# Mutations in an antibody Fv modelled against an antibiotic biosynthesis monooxygenase

The target is an antibiotic biosynthesis monooxygenase from *Sinimarinibacterium flocculans*.

Target sequence: MTTRDYIEWAPFRVRSGVSEAQLLASSAALQEQFVARQAGFRTRELLRSADGQWVDLVRWDSREAAETAMAAVGTSAACQAYFVLLEPSDAAGGVVLFEPVAVYA

Starting Fv, with heavy and light chains each numbered sequentially: VH: QVQLVQSGAEMKKPGSSVKVSCKASGGTSTFSAIDWVRQAPGQGLEWMGGIFVLLDTTKYAEKFQGRLTITADRATNTAYMELSSLRFEDTAIYYCARVYNRGGMPFFIAYWGQGTLVTVSS VL: DIVMTQSPLSLPVTPGEPASISCRSNQSLLSSNGLNYLNWYLQRPGQSPQVLIYFAEYRYPGVPDRFSGSGSGTDFTLKISRVEAEDVGVYYCMQSLQGPYTFGPGTKVDIK

All structures and changes in binding described here are computational predictions, not measurements.

## Heavy Leu54Lys/Arg98Trp

Relative to the starting design, heavy Leu54Lys/Arg98Trp is predicted to be deleterious. Heavy Leu54, in CDR-H2, lies against target Glu67, but lysine makes no lasting contact despite its complementary charge. Tryptophan likewise finds no partner in CDR-H3, where heavy Arg98 grazes target Ala91. Heavy Tyr111 gains a hydrogen bond to target Asp90, while the backbone hydrogen bond between heavy Gly104 and target Met70 disappears, which may contribute to the decline.

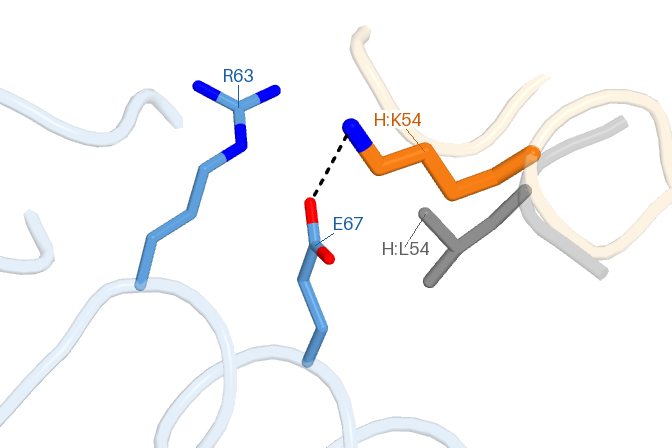
Heavy Leu54Lys near target Arg63 and Glu67, with the old side chain in gray, the new one in orange and target residues in blue. Each close-up shows one of several predicted models, with close polar atoms joined by dashes; some don't hold up in repeat predictions, and the text doesn't count them.

## Heavy Gly103Leu/light Tyr54Ala

Heavy Gly103Leu/light Tyr54Ala is predicted to be strongly deleterious. In the starting design, heavy Gly103 of CDR-H3 brushes target Met70 and Val73, and the framework residue light Tyr54 rests on target Arg15 and Pro88. The mutations add bulk at the first site and remove a ring from the second. No reliable binding mode emerges, so their effects cannot be separated.

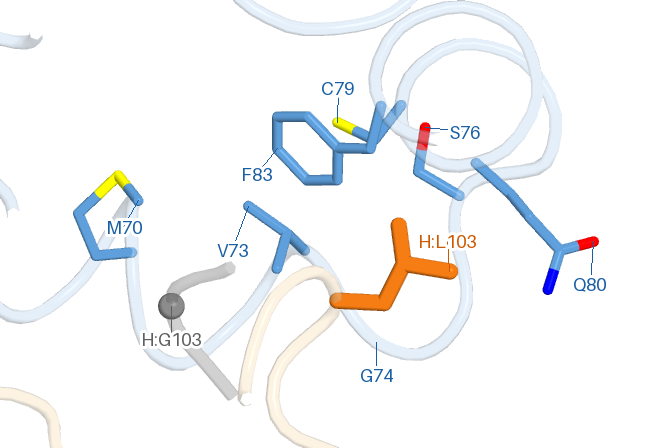
Heavy Gly103Leu, overlaid on the earlier pose, with target Met70, Val73 and Phe83.

## Heavy Arg102Gln/light Tyr54Leu

The prediction for heavy Arg102Gln/light Tyr54Leu is also strongly deleterious. Heavy Arg102, in CDR-H3, normally lies against target Phe83. Glutamine is shorter and uncharged, and leucine lacks the flat face that light Tyr54 offers target Arg15 and Pro88. Either loss could matter, but the modelled complex is too uncertain to tell.

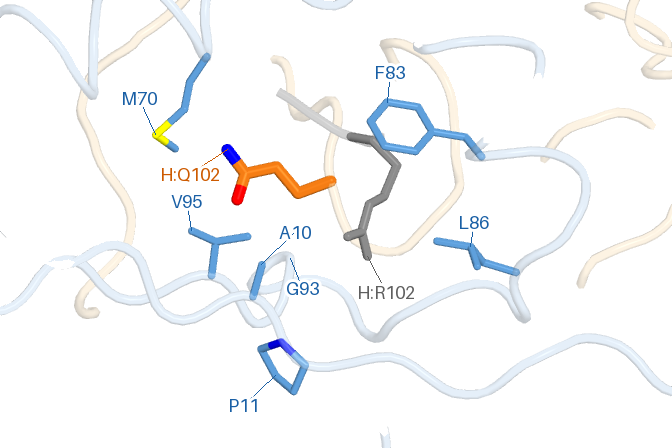
Heavy Arg102Gln with target Pro11, Phe83 and Leu86.

## Heavy Gly103Phe

Introduced alone into the starting design, heavy Gly103Phe is predicted to be strongly deleterious. The glancing contacts of glycine with target Met70 and Val73 give way to a complex with no dependable orientation. A ring should suit these nonpolar neighbours chemically, so the loop may be unable to accommodate it in this background.

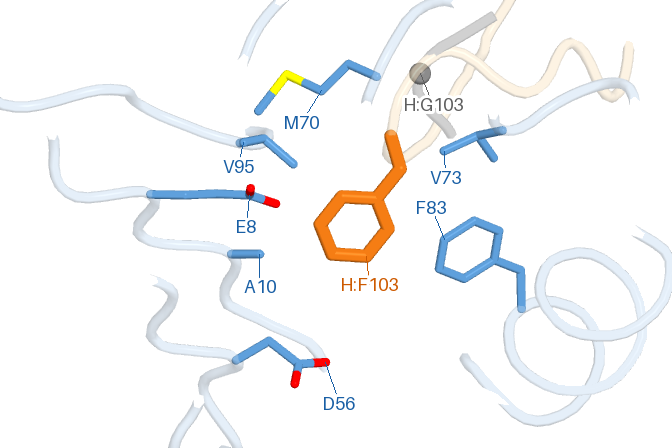
Heavy Gly103Phe with target Met70, Val73, Phe83 and Val95.

## Heavy Tyr100Phe/Phe108Leu

A large deleterious effect is predicted for heavy Tyr100Phe/Phe108Leu. Both original CDR-H3 rings contact target Pro88, and aromatic faces generally pair well with proline. The mutations remove a hydroxyl from one and replace the other with a branched chain. Weaker enclosure of the proline is plausible, although the Fv cannot be placed well enough to check.

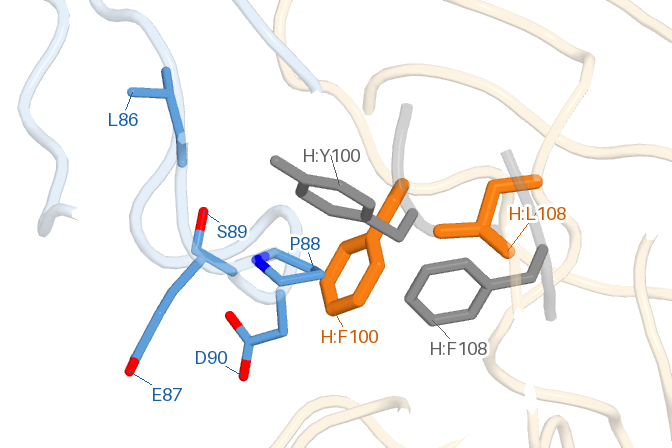
Heavy Tyr100Phe/Phe108Leu beside the target segment from Leu86 to Asp90.

## Heavy Leu55Val/light Tyr54Trp

Heavy Leu55Val/light Tyr54Trp is predicted to be highly deleterious. Valine shortens the CDR-H2 side chain that reaches target Ala71, and tryptophan enlarges the ring against target Arg15 and Pro88. Both retain the general chemistry of the original residue, yet the binding mode becomes uncertain, suggesting that shape matters at one or both sites.

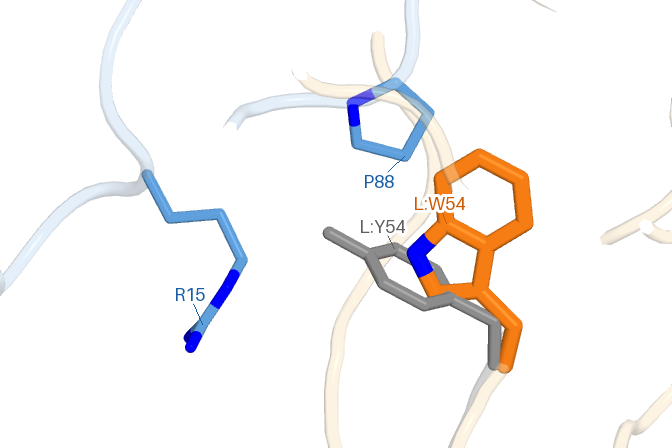
Light Tyr54Trp, overlaid on the earlier pose, with target Arg15 and Pro88.

## Heavy Ser29Phe/Tyr100Phe

The combination heavy Ser29Phe/Tyr100Phe is predicted to be strongly deleterious. Heavy Ser29, in CDR-H1, skims target Gly94 and Val95, whereas phenylalanine settles on nothing. Heavy Phe100 keeps the contact with target Pro88. Farther away, light Tyr54 loses target Arg15 and light Phe55 loses target Val84. The light chain thus appears less well seated, though the responsible mutation is unclear.

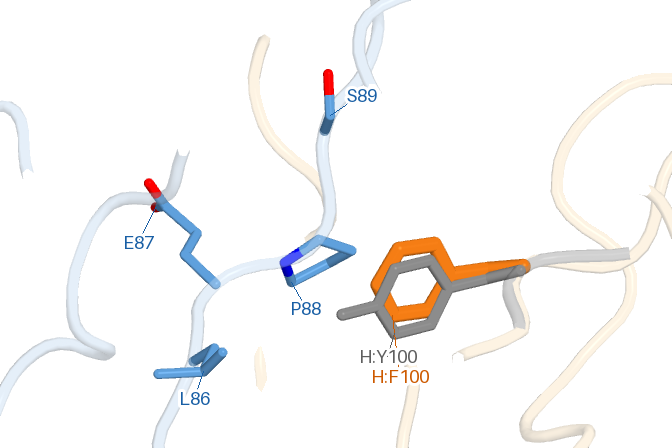
Heavy Tyr100Phe with target Leu86, Glu87, Pro88 and Ser89.

## Heavy Arg102Tyr/light Tyr37Phe

For heavy Arg102Tyr/light Tyr37Phe, the predicted effect is deleterious. Tyrosine preserves the packing of heavy Arg102 against target Phe83. In CDR-L1, light Phe37 still touches target Gln80 but lacks the hydroxyl needed to hydrogen-bond to it. New hydrogen bonds, from light Ser31 to target Gln80 and from heavy Tyr111 to target Asp90, apparently do not compensate for the paired changes.

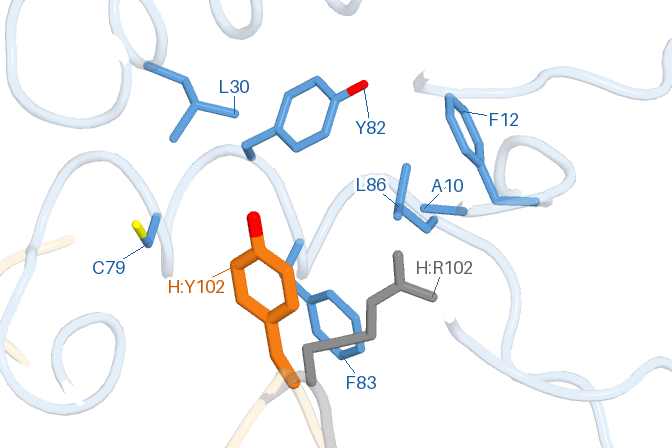
Heavy Arg102Tyr with target Phe12, Tyr82, Phe83 and Leu86.

## Heavy Arg102Leu

Heavy Arg102Leu alone is predicted to be strongly deleterious. Leucine still meets target Phe83, but the Fv shifts, separating heavy Phe31 from target Glu67 and light Tyr54 from target Arg15. Nonpolar contact with the target ring therefore seems insufficient, and the reach or polar tip of arginine may help position the Fv.

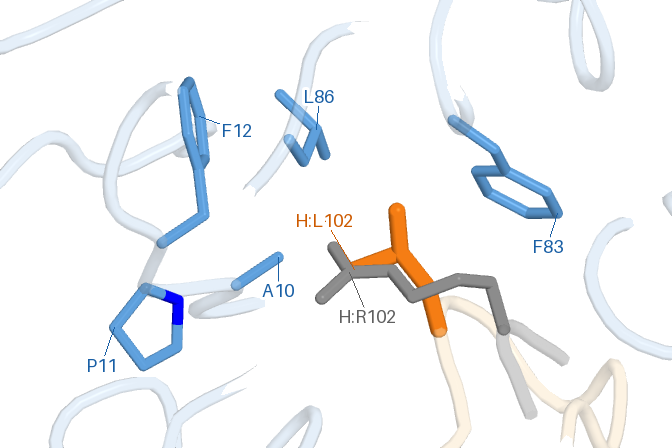
Heavy Arg102Leu with target Pro11, Phe12, Phe83 and Leu86.

## Heavy Tyr100Arg/Met105His

Heavy Tyr100Arg/Met105His carries a large predicted deleterious effect. Heavy Met105, in CDR-H3, nestles among target Val73, Gly74, Cys79, Gln80 and Phe83, a mostly nonpolar site that probably suits a flexible methionine better than a polar ring. Arginine meanwhile removes an aromatic partner of target Pro88. No credible pose remains to distinguish these explanations.

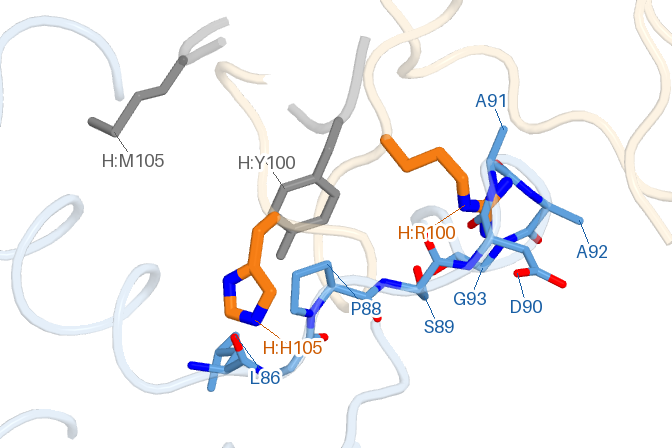
Heavy Tyr100Arg/Met105His, overlaid on the earlier pose, with the target segment from Leu86 to Gly93.

## Heavy Gly104Tyr/light Tyr37Gly

Together, heavy Gly104Tyr/light Tyr37Gly are predicted to be strongly deleterious. Heavy Gly104 loses its backbone hydrogen bond to target Met70, and light Tyr37 loses its bond to target Gln80. Neither replacement holds a contact, and the Fv moves. Tyrosine may be too large where the two backbones approach, while glycine leaves nothing to reach the glutamine.

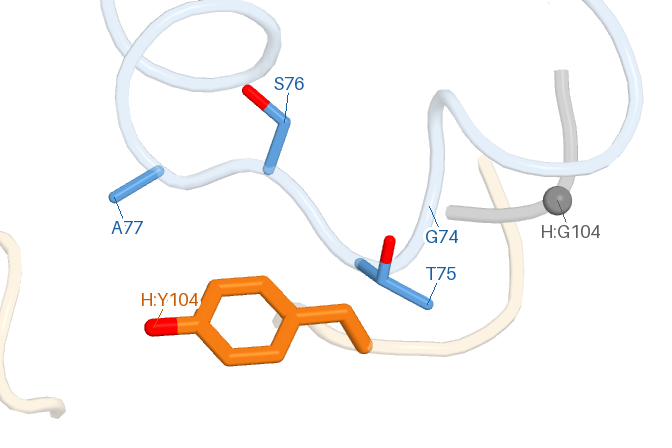
Heavy Gly104Tyr near target Gly74, Thr75, Ser76 and Ala77, with the old binder overlaid on the new pose.

## Light Tyr54Met

The single mutation light Tyr54Met is predicted to be strongly deleterious. Methionine keeps the contact with target Pro88 but not with target Arg15, and a new hydrogen bond from heavy Arg102 to the backbone of target Pro11 does not rescue the design. Together with the alanine, leucine and tryptophan designs, this suggests that the size and flat shape of tyrosine suit the site.

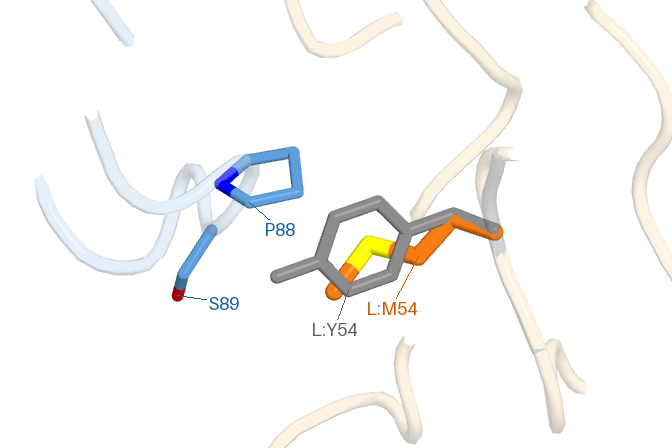
Light Tyr54Met near target Pro88 and Ser89, with the old binder overlaid on the new pose.

## Heavy Ala110Leu/light Asn33Val

Heavy Ala110Leu/light Asn33Val is predicted to be beneficial and replaces the starting design as the best design so far. In CDR-L1, light Asn33 hydrogen-bonds to target Gln80. Valine gives up that bond but spreads across target Gln80, Ala81 and Val84, a largely nonpolar helix surface. In CDR-H3, heavy Leu110 just reaches target Ser89 and Asp90, where alanine makes no stable contact.

The Fv also shifts: heavy Arg102 bonds to the backbone of target Pro11 and heavy Tyr100 reaches target Ala92, while heavy Phe31 leaves target Glu67 and Met70. The broader valine packing is a plausible contributor, but neither mutation is tested alone.

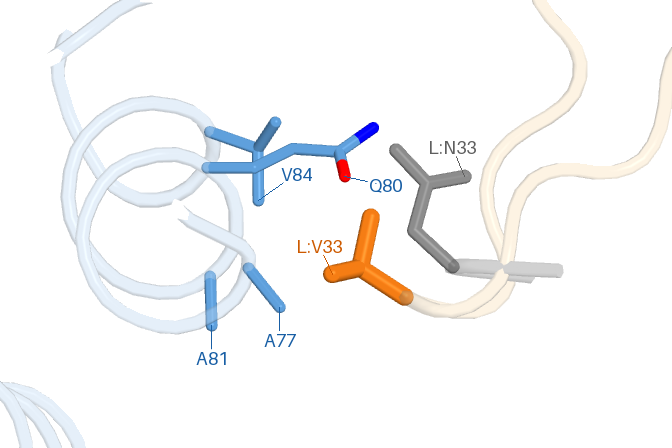
Light Asn33Val with target Ala77, Gln80, Ala81 and Val84.

## Heavy Ser32Glu/Leu54Ile

Added to the best design so far, heavy Ser32Glu/Leu54Ile is predicted to be deleterious. Heavy Ser32 of CDR-H1 grazes target Gly93, whereas glutamate lies against target Gly94 without a charged partner. Isoleucine keeps the contact that heavy Leu54 now makes with target Met70 and adds target Val95. Heavy Arg98 even gains a salt bridge to target Asp90. Losing the heavy Gly104 backbone bond to target Met70 may outweigh these gains.

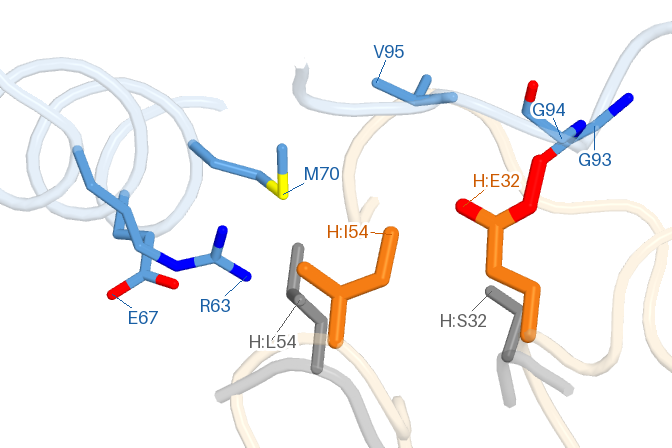
Heavy Ser32Glu/Leu54Ile with target Met70, Gly93, Gly94 and Val95.

## Heavy Gly103Phe with heavy Leu110 and light Val33

In the best design so far, heavy Gly103Phe is predicted to be strongly deleterious. Glycine only brushes target Met70, whereas the ring contacts target Glu8, Met70, Val73, Phe83 and Val95. However, neighbouring heavy Gly104 loses its backbone bond to target Met70. The ring may fill this hollow at the cost of displacing the loop.

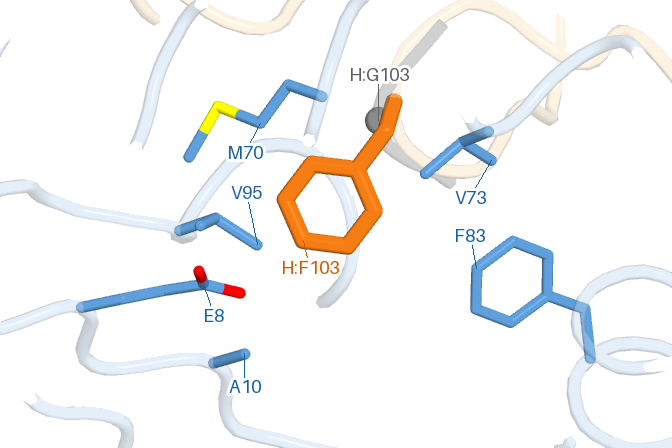
Heavy Gly103Phe with target Glu8, Met70, Val73, Phe83 and Val95.

## Light Tyr37Leu

Light Tyr37Leu is predicted to be highly deleterious relative to the best design so far. Leucine cannot hydrogen-bond to target Gln80 and makes no persistent contact. CDR-H3 also loosens, with heavy Gly104 losing its bond to target Met70 and heavy Met105 leaving target Val73. Consistent with the phenylalanine and glycine designs, the tyrosine appears to supply both reach and a useful hydroxyl.

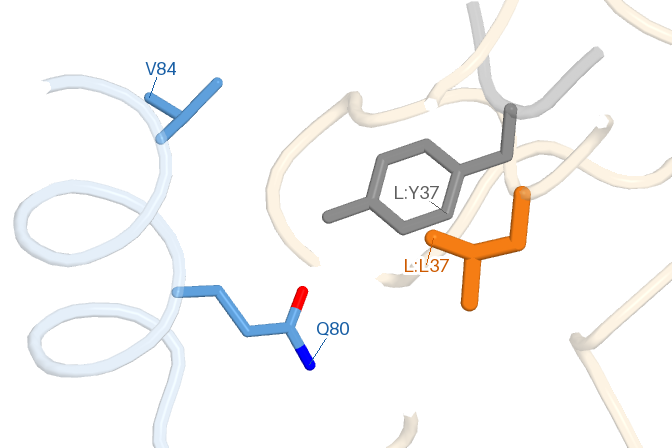
Light Tyr37Leu with target Gln80 and Val84.

## Heavy Gly104Ala

A beneficial effect is predicted for heavy Gly104Ala, which joins heavy Ala110Leu/light Asn33Val in the best design so far. Alanine retains the backbone hydrogen bond to target Met70 and adds a methyl contact with target Ala71. Light Tyr54 and Tyr58 regain target Arg15, although heavy Tyr100 leaves target Ala92. Unlike tyrosine, alanine seems small enough to fit against the helix, and it may also steady the loop.

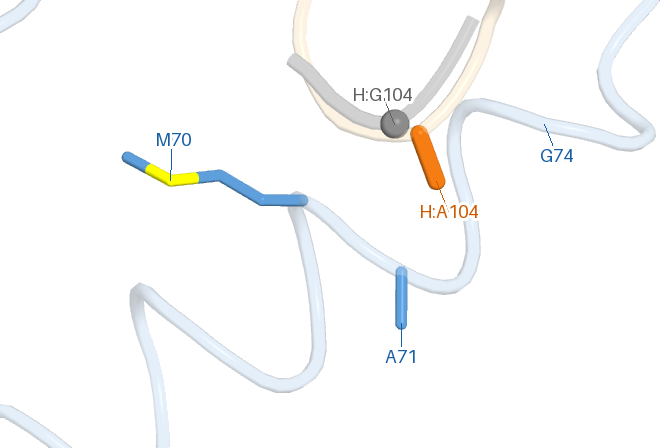
Heavy Gly104Ala with target Met70, Ala71 and Gly74.

## Heavy Gly103Phe/light Leu35Val

Heavy Gly103Phe/light Leu35Val is predicted to be beneficial relative to the best design so far, and both mutations are retained. In place of the faint glycine contact with target Met70, the ring packs against target Met70, Val73, Phe83 and Val95. This time the adjacent backbone bond, now made by heavy Ala104, survives. In CDR-L1, the shorter light Val35 keeps the leucine's contact with target Val84.

Because heavy Gly103Phe alone is predicted to be deleterious in both earlier backgrounds, its effect appears to depend on context. Heavy Ala104 may hold the loop in a compatible shape, or light Val35 may ease the fit, and these designs do not separate the two possibilities.

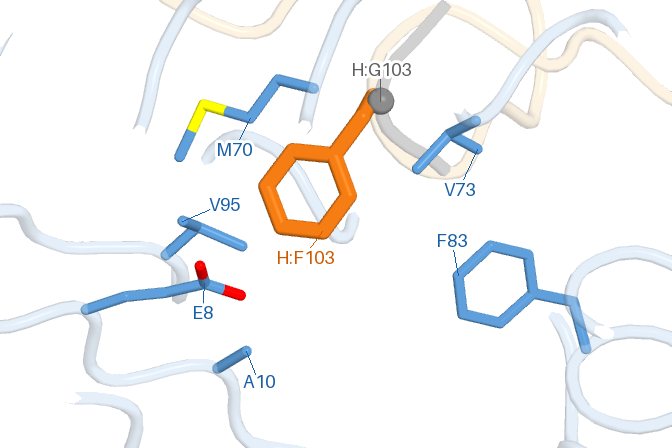
Heavy Gly103Phe with target Glu8, Met70, Val73, Phe83 and Val95.

## Final design

The best design overall carries heavy Gly103Phe/Gly104Ala/Ala110Leu and light Asn33Val/Leu35Val. Its interface is modelled with confidence, and the combined mutations are predicted to be strongly beneficial relative to the start.

Final sequence: VH: QVQLVQSGAEMKKPGSSVKVSCKASGGTSTFSAIDWVRQAPGQGLEWMGGIFVLLDTTKYAEKFQGRLTITADRATNTAYMELSSLRFEDTAIYYCARVYNRFAMPFFILYWGQGTLVTVSS VL: DIVMTQSPLSLPVTPGEPASISCRSNQSLLSSVGVNYLNWYLQRPGQSPQVLIYFAEYRYPGVPDRFSGSGSGTDFTLKISRVEAEDVGVYYCMQSLQGPYTFGPGTKVDIK

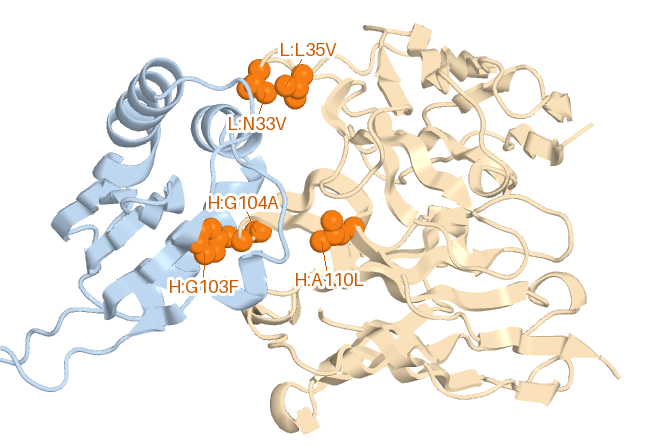
The final complex, with the target in pale blue, the binder in pale orange and side chains that differ from the start as orange spheres.

## What the predictions favor at this site

The predictions favor a CDR-H3 that covers the nonpolar surface around target Met70, Val73 and Phe83 while keeping its backbone hydrogen bond to target Met70. This calls for a small residue at heavy 104, preferably alanine, with the flexible heavy Met105 beside it. Phenylalanine at heavy 103 is favored only in the design that also has heavy Ala104 and light Val35. Heavy Arg102 is preferred for its length and polar tip, contacting target Phe83 and bonding to the backbone of target Pro11.

On the target helix bearing Gln80 and Val84, the favored arrangement combines compact nonpolar residues at light 33 and 35 with the hydrogen-bonding light Tyr37. Target Pro88 is met by aromatic rings, including heavy Tyr100, heavy Phe108 and light Tyr54, the last also reaching target Arg15. At the edge, heavy Arg98 and Tyr111 provide polar partners for target Asp90.

The predictions disfavor replacing light Tyr37, light Tyr54 or heavy Arg102 with the alternatives tried. They also caution against bulk at heavy 104, and against extra packing gained at the expense of the backbone bond to target Met70.